Sequence changes in a minibinder against an N6-adenine-specific methylase

The target was an N6-adenine-specific methylase from Methylacidiphilum.

Target sequence: MSIRITGGIAKGIILKVPKRTPVRPALSKIRAAIFSSLGNWIEGKKVVDLFAGSGSLGIEALSRGALSCTFVDKSKECIECIKINLKKAHLEGIVILEDVYKFLKLDEAQYDLVFASPPYFKESKPLDDPLFSLVYPRLNPGGIFIYEFFSKNIIQLSDSWTIIREKSAGETKVWILKPVSRSG

Starting 64-residue minibinder: MAFRLNPGRIALLKEYQRELRELWRRYERPAKSKRTPEEKRRAFLDYLRQRREAYERFLRRLRQ

Backbone model:
């Protein structure tokens, strides 16, 4: 199975994957479902792909007309894959070699769309991921946070977030989240 | 090119993203007017060219 861009100007491009990443046969299908849900809204949107891996989510966004995508990963192997894949797709991305949590504390930019696909943990207690509090202030009005996780993980999600959509494929689950606005 | 963040590079990144936003605005503004499919395609290709030029300038600045 290969990871393929499913829509946009780079549709059909096959992406290189990091050698140490487990193969997930349904990845292209779940990615296509995510972007089908977003429709044309993605056009002109500022995107960040956290724990970017091969860059498949951010590259798909760029292919479909996103304004920009920042790719963040602490693995040099993943960073090299992202660079190769962007070149194959003839797309331009901002590629940052950094720990995601440190990046979110250093960077000041706000985004329309945030992807996060942190590494899977198969043995799990309920996960209280600090990512949710770090991402919340980084979304523009109307922004969306898409969080990918292992389907058997129990994710503790605060009242600051609303799950708009849930997608599943194989052992992968994805939440499409919107921030809950505070009103006085 | 891949890089680590520092204050100088954060400033360059902000400038680059602002430039991209301006290019997008110029491209999409005529889209409110009726255009032929060929005119839309040409405008989009011009937009892609301009954003690549902006990207190359950004990369040059990052080289220190």
């Amino acid at each position: 199975m290969s990871i393929r861009i499913t829509g946009g100007i780079a549709k059909g491009i096959i992406l290189k994957v990091p050698k140490r990443t487990p193969v997930r046969p349904a990845l292209s299908k779940i990615r296509a479902a995510i972007f089908s849900s977003l429709g044309n809204w993605i056009e002109g949107k500022k995107v960040v792909d956290l724990f970017a891996g091969s860059g498949s989510l951010g590259i798909e966004a760029l292919s479909r007309g996103a304004l920009s995508c920042t790719f963040v990963d602490k693995s040099k192997e993943c960073i090299e894959c992202i660079k190769i894949n962007l070149k194959k797709a003839h797309l331009e991305g901002i590629v940052i070699l950094e720990d995601v949590y440190k990046f979110l504390k250093l960077d000041e930019a706000q985004y329309d769309l945030v992807f996060a696909s942190p590494p899977y943990f198969k043995e799990s207690k309920p996960l209280d991921d600090p990512l949710f509090s770090l991402v919340y202030p980084r979304l523009n009005p109307g922004g969306i946070f898409i969080y990918e996780f292992f389907s058997k993980n129990i994710i503790q999600l605060s009242d600051s977030w609303t799950i708009i959509r849930e997608k599943s494929a194989g052992e992968t689950k994805v939440w499409i989240l919107k921030p809950v606005s505070r009103s006085g | 090119m891949a890089f680590r963040l520092n204050p100088g590079r954060i400033a360059l990144l902000k400038e680059y993203q602002r430039e991209l936003r301006e290019l997008w605005r110029r491209y999409e503004r005529p889209a409110k007017s009726k255009r032929t499919p060929e005119e839309k395609r040409r405008a989009f290709l011009d937009y892609l060219r301009q954003r690549r030029e902006a990207y190359e300038r950004f990369l040059r600045r990052l080289r220190q």

All structures and effects on binding described here were predicted by computation, and none was measured.

1. The predicted effect of L13Q with R51S was strongly negative relative to the starting design, which remained the template. Binder Leu13 had rested against target Ile94, and binder Arg51 had hydrogen-bonded to the backbone of target Leu67. The variant could not be placed reliably, perhaps because glutamine was too polar or serine too short.

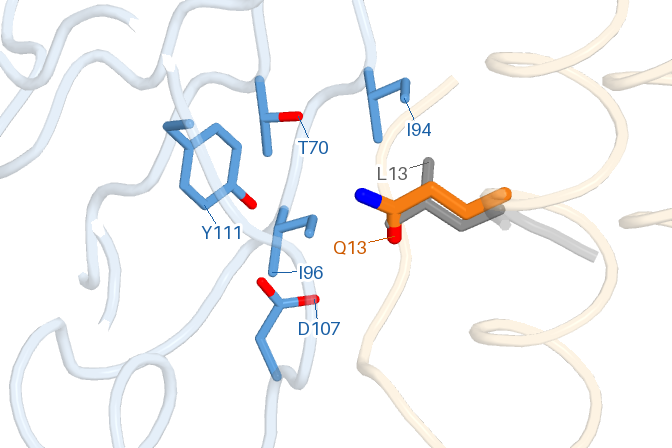
L13Q near target Ile94 and Ile96, with the old side chain in gray, the new one in orange and target residues in blue. These views use one predicted model apiece and draw its polar contacts as dashes; the text goes by what most predictions agree on, which may be fewer bonds.

2. L48F with R51E was heavily disfavored by the calculation. No dependable binding mode emerged. Binder Leu48 had made no consistent target contact, whereas glutamate at 51 could not donate arginine's hydrogen bond to the target backbone. That was a plausible cause, although the bulkier residue at 48 may also have contributed.

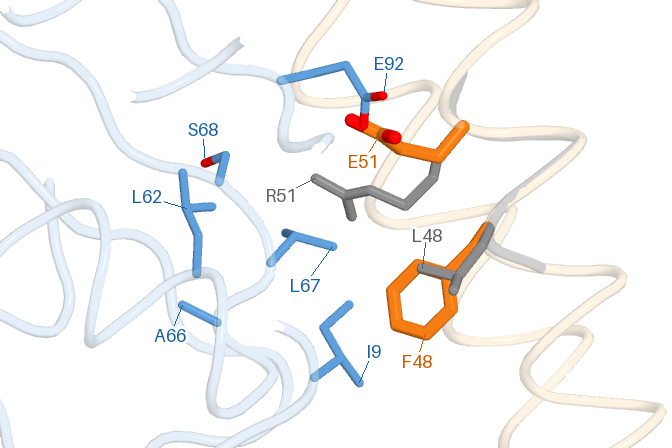
L48F and R51E superimposed on the template's pose, near target Ile9, Leu67 and Glu92.

3. L48V and F58Y together had a large negative predicted effect. In the binder's second helix, Tyr58 settled against target Ile94, which phenylalanine had only grazed, while position 48 stayed unengaged. However, binder Phe3 lost its packing against target Ile94 and Ile96, and binder Arg4 its hydrogen bond to the backbone of target Leu97. Loosening this N-terminal loop may have outweighed the gain.

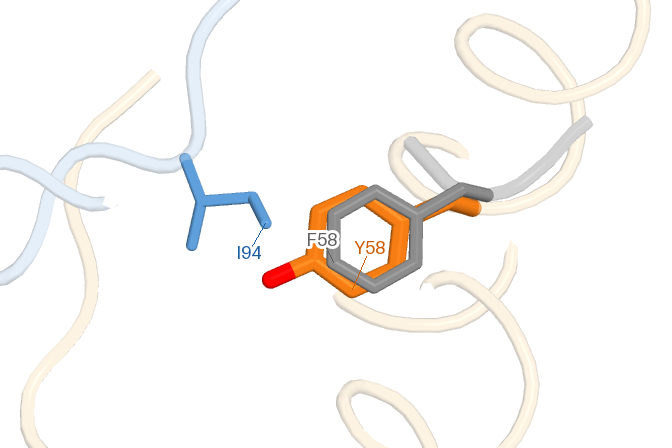
F58Y beside target Ile94.

4. The calculation disfavored L13F with R21N. Binder Phe13 reached target Ile96 as well as Ile94, but binder Phe3 lost both, suggesting competition for one hydrophobic patch. The shorter, neutral Asn21 also gave up arginine's salt bridge to target Asp112 and its hydrogen bond to the backbone of target Gly44.

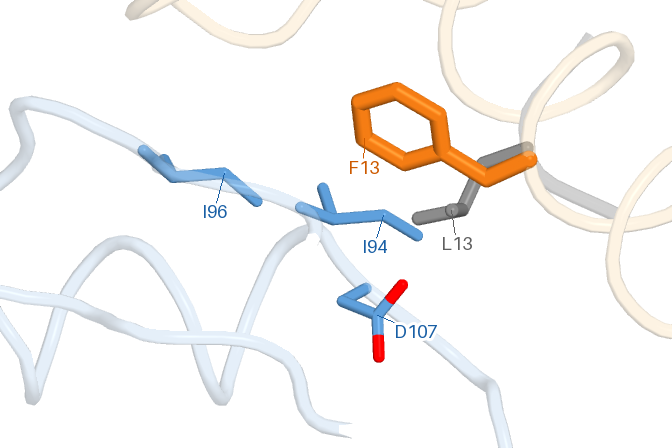
L13F with target Ile94, Ile96 and Asp107.

5. For L5K with F58A, the predicted effect was strongly negative. Binder Leu5 had lain against target Ile96, Phe103 and Asp107, but lysine found no lasting partner, consistent with a charge being ill suited to this largely nonpolar site. The binder adopted another pose, with its Ala58 against target Leu67.

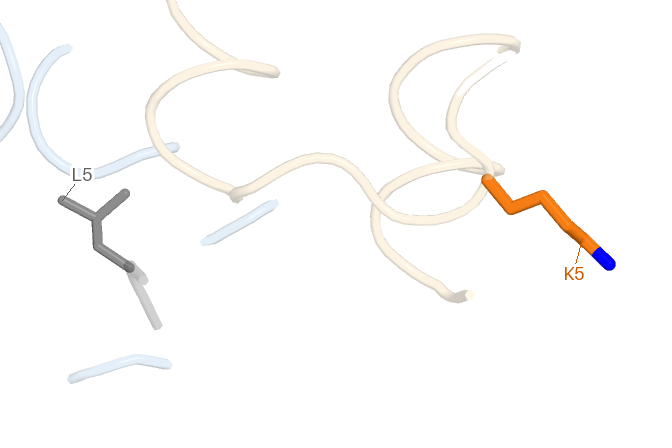
L5K with the earlier binder superimposed on the new pose and no target residue near enough to draw.

6. L5R with W24H was strongly disfavored by the calculation. Binder Trp24, in the first helix, had covered target Glu43, Gly44 and Leu67. Histidine offered less surface, and arginine put a charge at the hydrophobic position 5. Either could have mattered, but the modelled complex was too uncertain to show how.

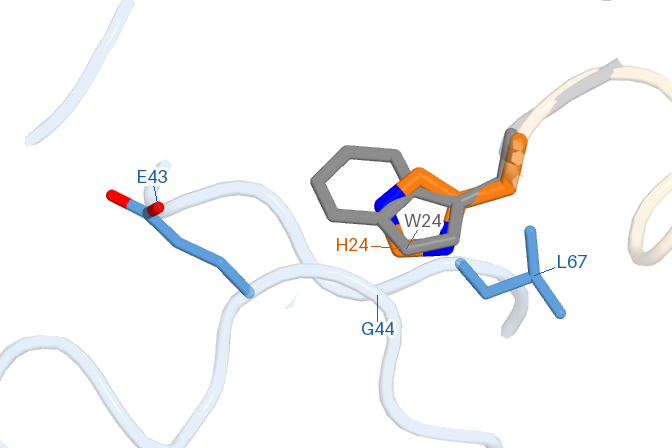
W24H overlaid on the template's pose, beside target Glu43, Gly44 and Leu67.

7. A large negative effect was predicted for L20Y with R51V. Binder Leu20 and Arg51 had both engaged target Leu67, through packing and a backbone hydrogen bond respectively. Tyrosine may have crowded this site, and valine's side chain could not supply the bond, although no reliable pose was available for inspection.

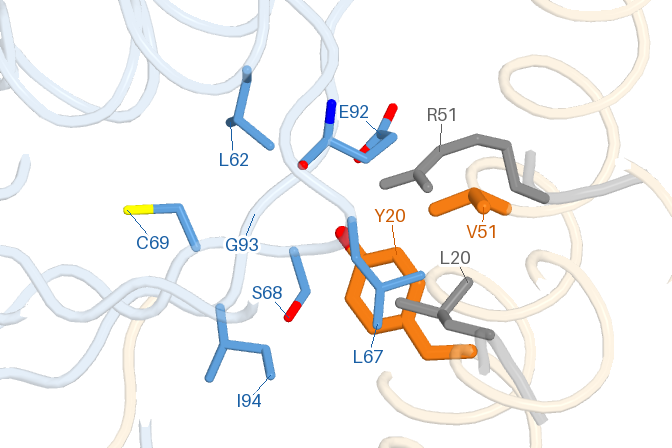
L20Y and R51V near target Leu67, Ser68 and Glu92.

8. The predicted effect of A11R with K14R was positive, and this variant became the template. In the binder's first helix, Arg14 exchanged lysine's salt bridge with target Glu108 for one with Asp107 and lay against Ala109, despite approaching the positive target Lys46. Binder Arg11 had no regular partner, and binder Leu5 lost its packing against target Asp107. Arginine's reach probably suited this acidic loop, but neither change was tested alone.

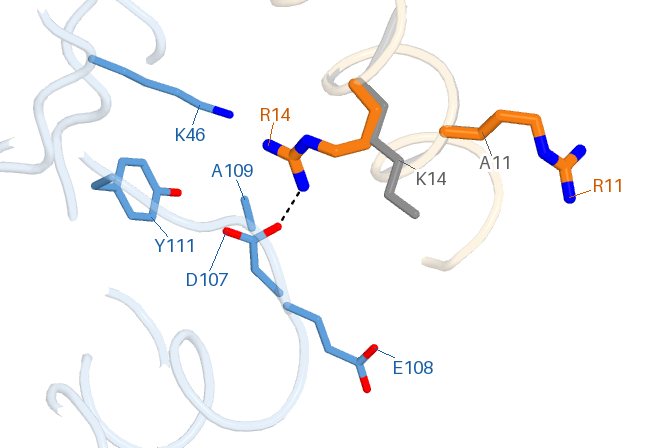
K14R and A11R with target Lys46, Asp107, Glu108 and Ala109.

9. Against the new template, the calculation heavily disfavored M1Q with I10G. Binder position 1 continued to brush target Lys83 and Val95, while glycine removed the light contact of binder Ile10 with target Leu106 and Asp107. Binder Gln17 also lost its hydrogen bond to target Lys46. The flexibility of glycine may have destabilized the first helix.

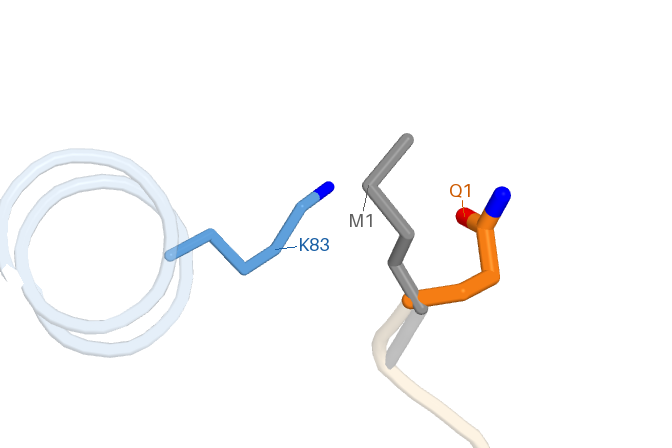
M1Q near target Lys83.

10. Y16W with Y55F had a strongly negative predicted effect. Binder Trp16 retained target Ile94 and added Ser68, while binder Phe55 lay against target Glu92 and Gly93. Elsewhere, binder Leu5 and Gln17 lost packing against target Leu106 and Ile94 respectively. The larger ring may have shifted the fit, but the contacts did not readily explain so large a penalty.

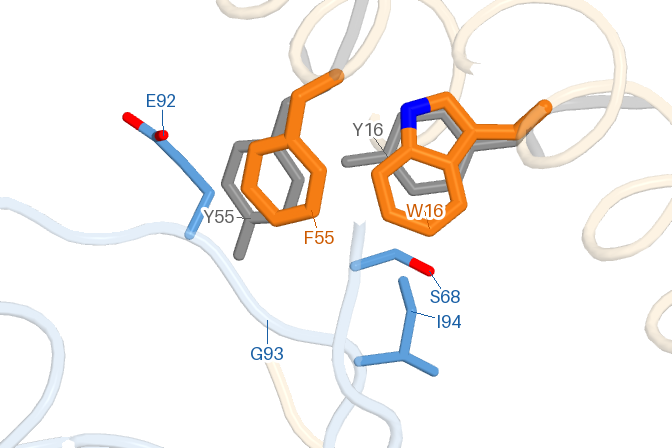
Y55F and Y16W with target Ser68, Glu92, Gly93 and Ile94.

11. A2M combined with R21K was greatly disfavored by the calculation. Binder Ala2 had sat against target Val95, whereas methionine reached Ile79 and Leu97 instead. Binder Lys21 kept the positive charge but lost the salt bridge to target Asp112 and scarcely met Leu67. Conserving charge thus did not conserve contacts, although either change could have caused the decline.

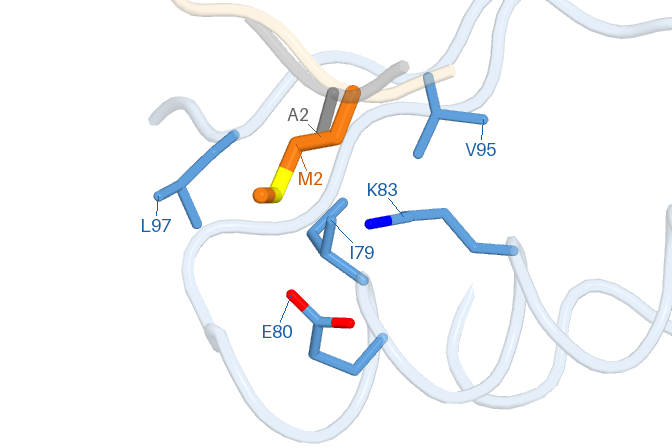
A2M among target Ile79, Val95 and Leu97.

12. For Q17L with Y55V, the predicted effect was large and negative. Binder Gln17 had hydrogen-bonded to target Lys46 and touched Ile94, while binder Tyr55 had leaned on target Glu92. The variant had no trustworthy pose, possibly reflecting the loss of a polar partner for the lysine, of aromatic surface, or of both.

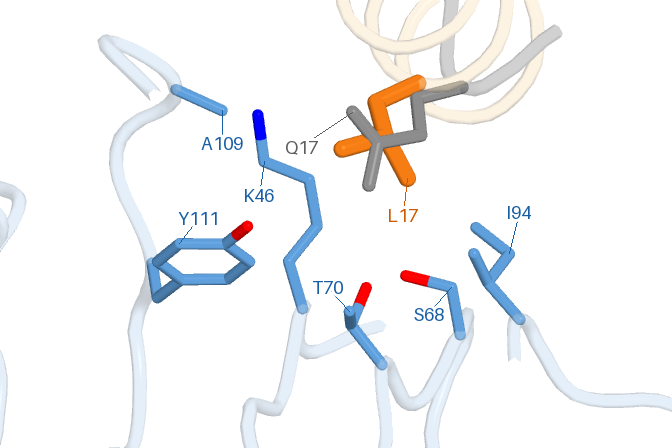
Q17L near target Lys46, Thr70 and Ile94.

13. R21D with R52H was favored by the calculation, and both changes entered the template. Binder Asp21 formed a salt bridge with target Lys46 in place of arginine's bridge to Asp112, and binder His52 replaced a salt bridge to target Glu92 with a hydrogen bond. Binder Arg14, Tyr47 and Tyr55 gained contacts with target Glu108, Leu67 and Gly93 respectively, while binder Gln17 drew back from target Lys46 and Ile94. Pairing the lysine with an acid plausibly helped, though the two changes were not separated.

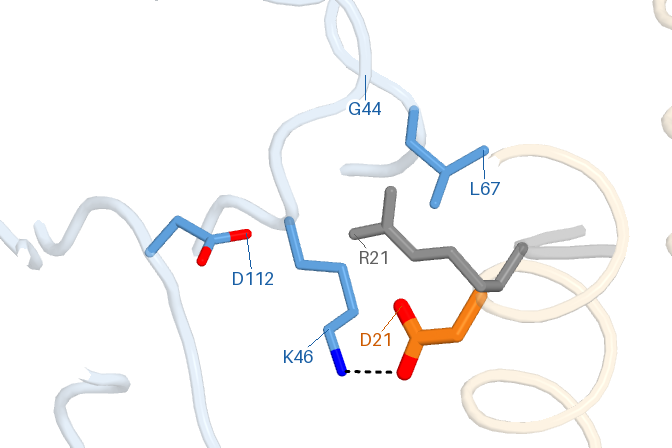
R21D with target Gly44, Lys46, Leu67 and Asp112.

14. L5M with Q17G had a negative predicted effect relative to this template. Binder Met5 preserved leucine's packing against target Ile96 and Phe103, and binder Gln17 had by now been making only glancing contacts. The interface offered little explanation, though glycine may have weakened the helix.

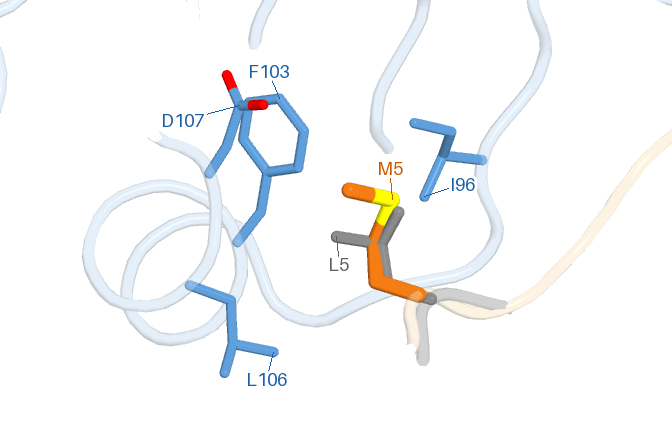
L5M beside target Ile96 and Phe103.

15. The predicted effect of P37E with Y55F was essentially neutral, and the template was retained. Binder position 37 had no persistent target contact in either form. Binder Phe55 lost tyrosine's hydrogen bond to the backbone of target Gly93 but packed against Glu92 and Gly93. The hydroxyl therefore seemed dispensable, which pointed tentatively to Y16W as the liability in trial 10.

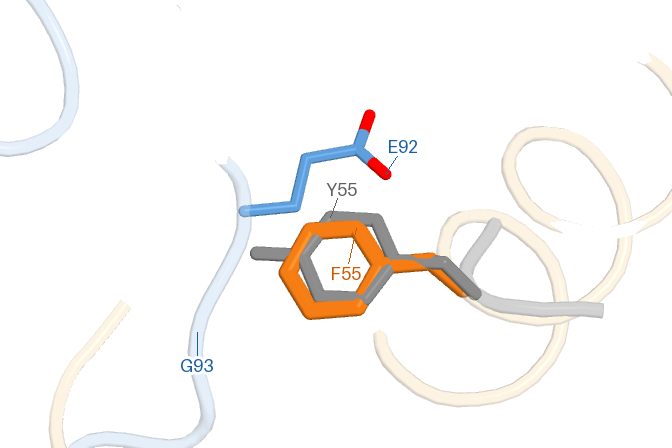
Y55F beside target Glu92 and Gly93.

16. The calculation strongly disfavored L5F with L20I. Binder Leu5 had fitted against target Ile96 and Phe103, and binder Leu20 against target Leu67. Both replacements were hydrophobic, yet the variant's placement was uncertain, suggesting that side-chain shape mattered at one or both sites.

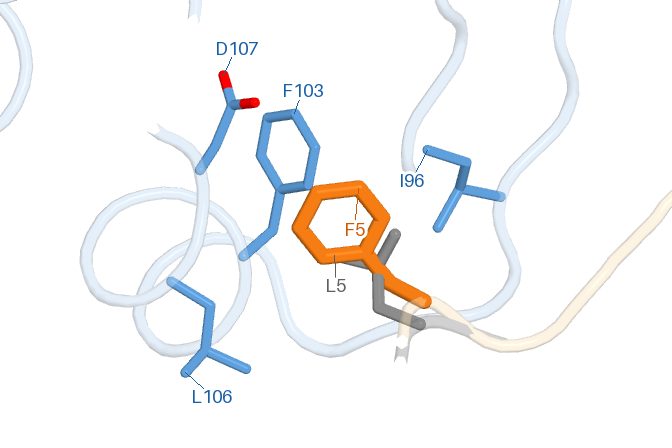
L5F near target Ile96, Phe103 and Leu106.

17. A negative effect was predicted for R4E with L5M. Binder Glu4 still lay against target Leu97, but the charge reversal removed the salt bridge to target Glu98. Binder Met5 kept its hydrophobic partners and added target Asp107. The lost bridge was a likely cause, although methionine, also present in trial 14, could have carried its own cost.

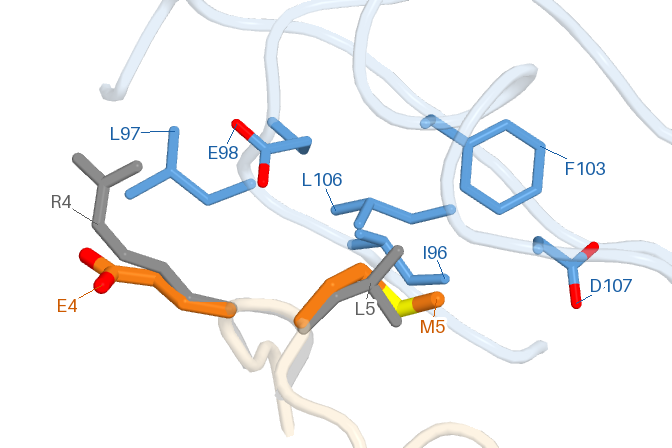
L5M and R4E with target Ile96, Leu97, Glu98 and Phe103.

18. M1Q with I10G, repeated on the later template, again had a strongly negative predicted effect. Binder Gln1 only skimmed the target, and glycine abolished the packing of binder Ile10 against target Leu106. New contacts from binder Arg14 and Gln17 apparently could not offset this loss or a more flexible helix.

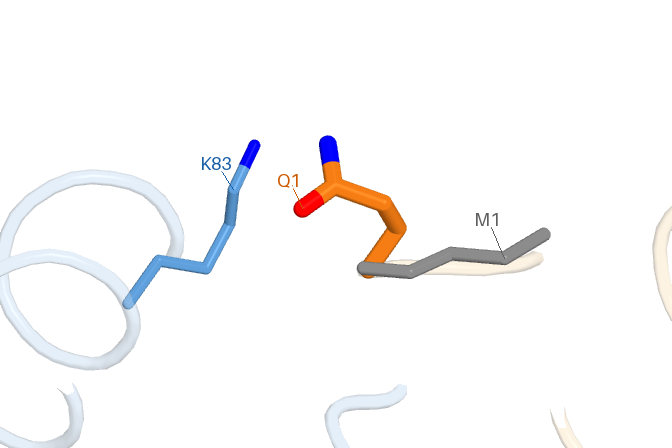
M1Q beside target Lys83.

The best design came from trial 13 and carried A11R, K14R, R21D and R52H. The calculation strongly favored it over the starting design, and its interface was predicted with confidence.

Final sequence: MAFRLNPGRIRLLREYQRELDELWRRYERPAKSKRTPEEKRRAFLDYLRQRHEAYERFLRRLRQ

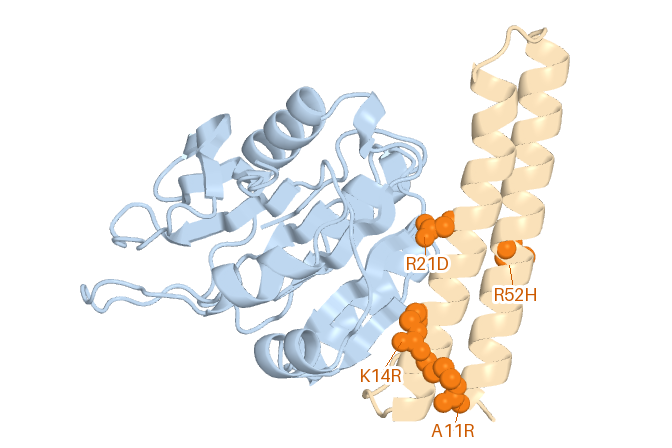
The whole final complex, with the target in pale blue, the binder in pale orange and side chains that differ from the start as orange spheres.

Overall, the predictions favored a binder that covered the target's exposed hydrophobic strands and paired with the surrounding charges, although paired changes left each position's role an inference. In the binder's N-terminal loop, Phe3 made backbone hydrogen bonds to target Val95 and Leu97 and, with binder Leu5, covered target Ile94, Ile96 and Phe103. In the first helix, the preferred design kept aliphatic side chains at 10, 13 and 20 and aromatic ones at 16 and 24, spanning target Leu106, Ile94 and Leu67. The second helix retained Arg51, placed Tyr47 against target Leu67, and accepted either tyrosine or phenylalanine at 55.

Around this core, the predictions favored arginine at binder positions 4 and 14 facing target Glu98 and Glu108, aspartate at 21 facing target Lys46, and histidine at 52 facing target Glu92. They argued against charged or aromatic residues at 5, glycine within the first helix, larger rings at 13, 16 or 20, replacement of Arg51, and new contacts gained at the expense of the N-terminal loop.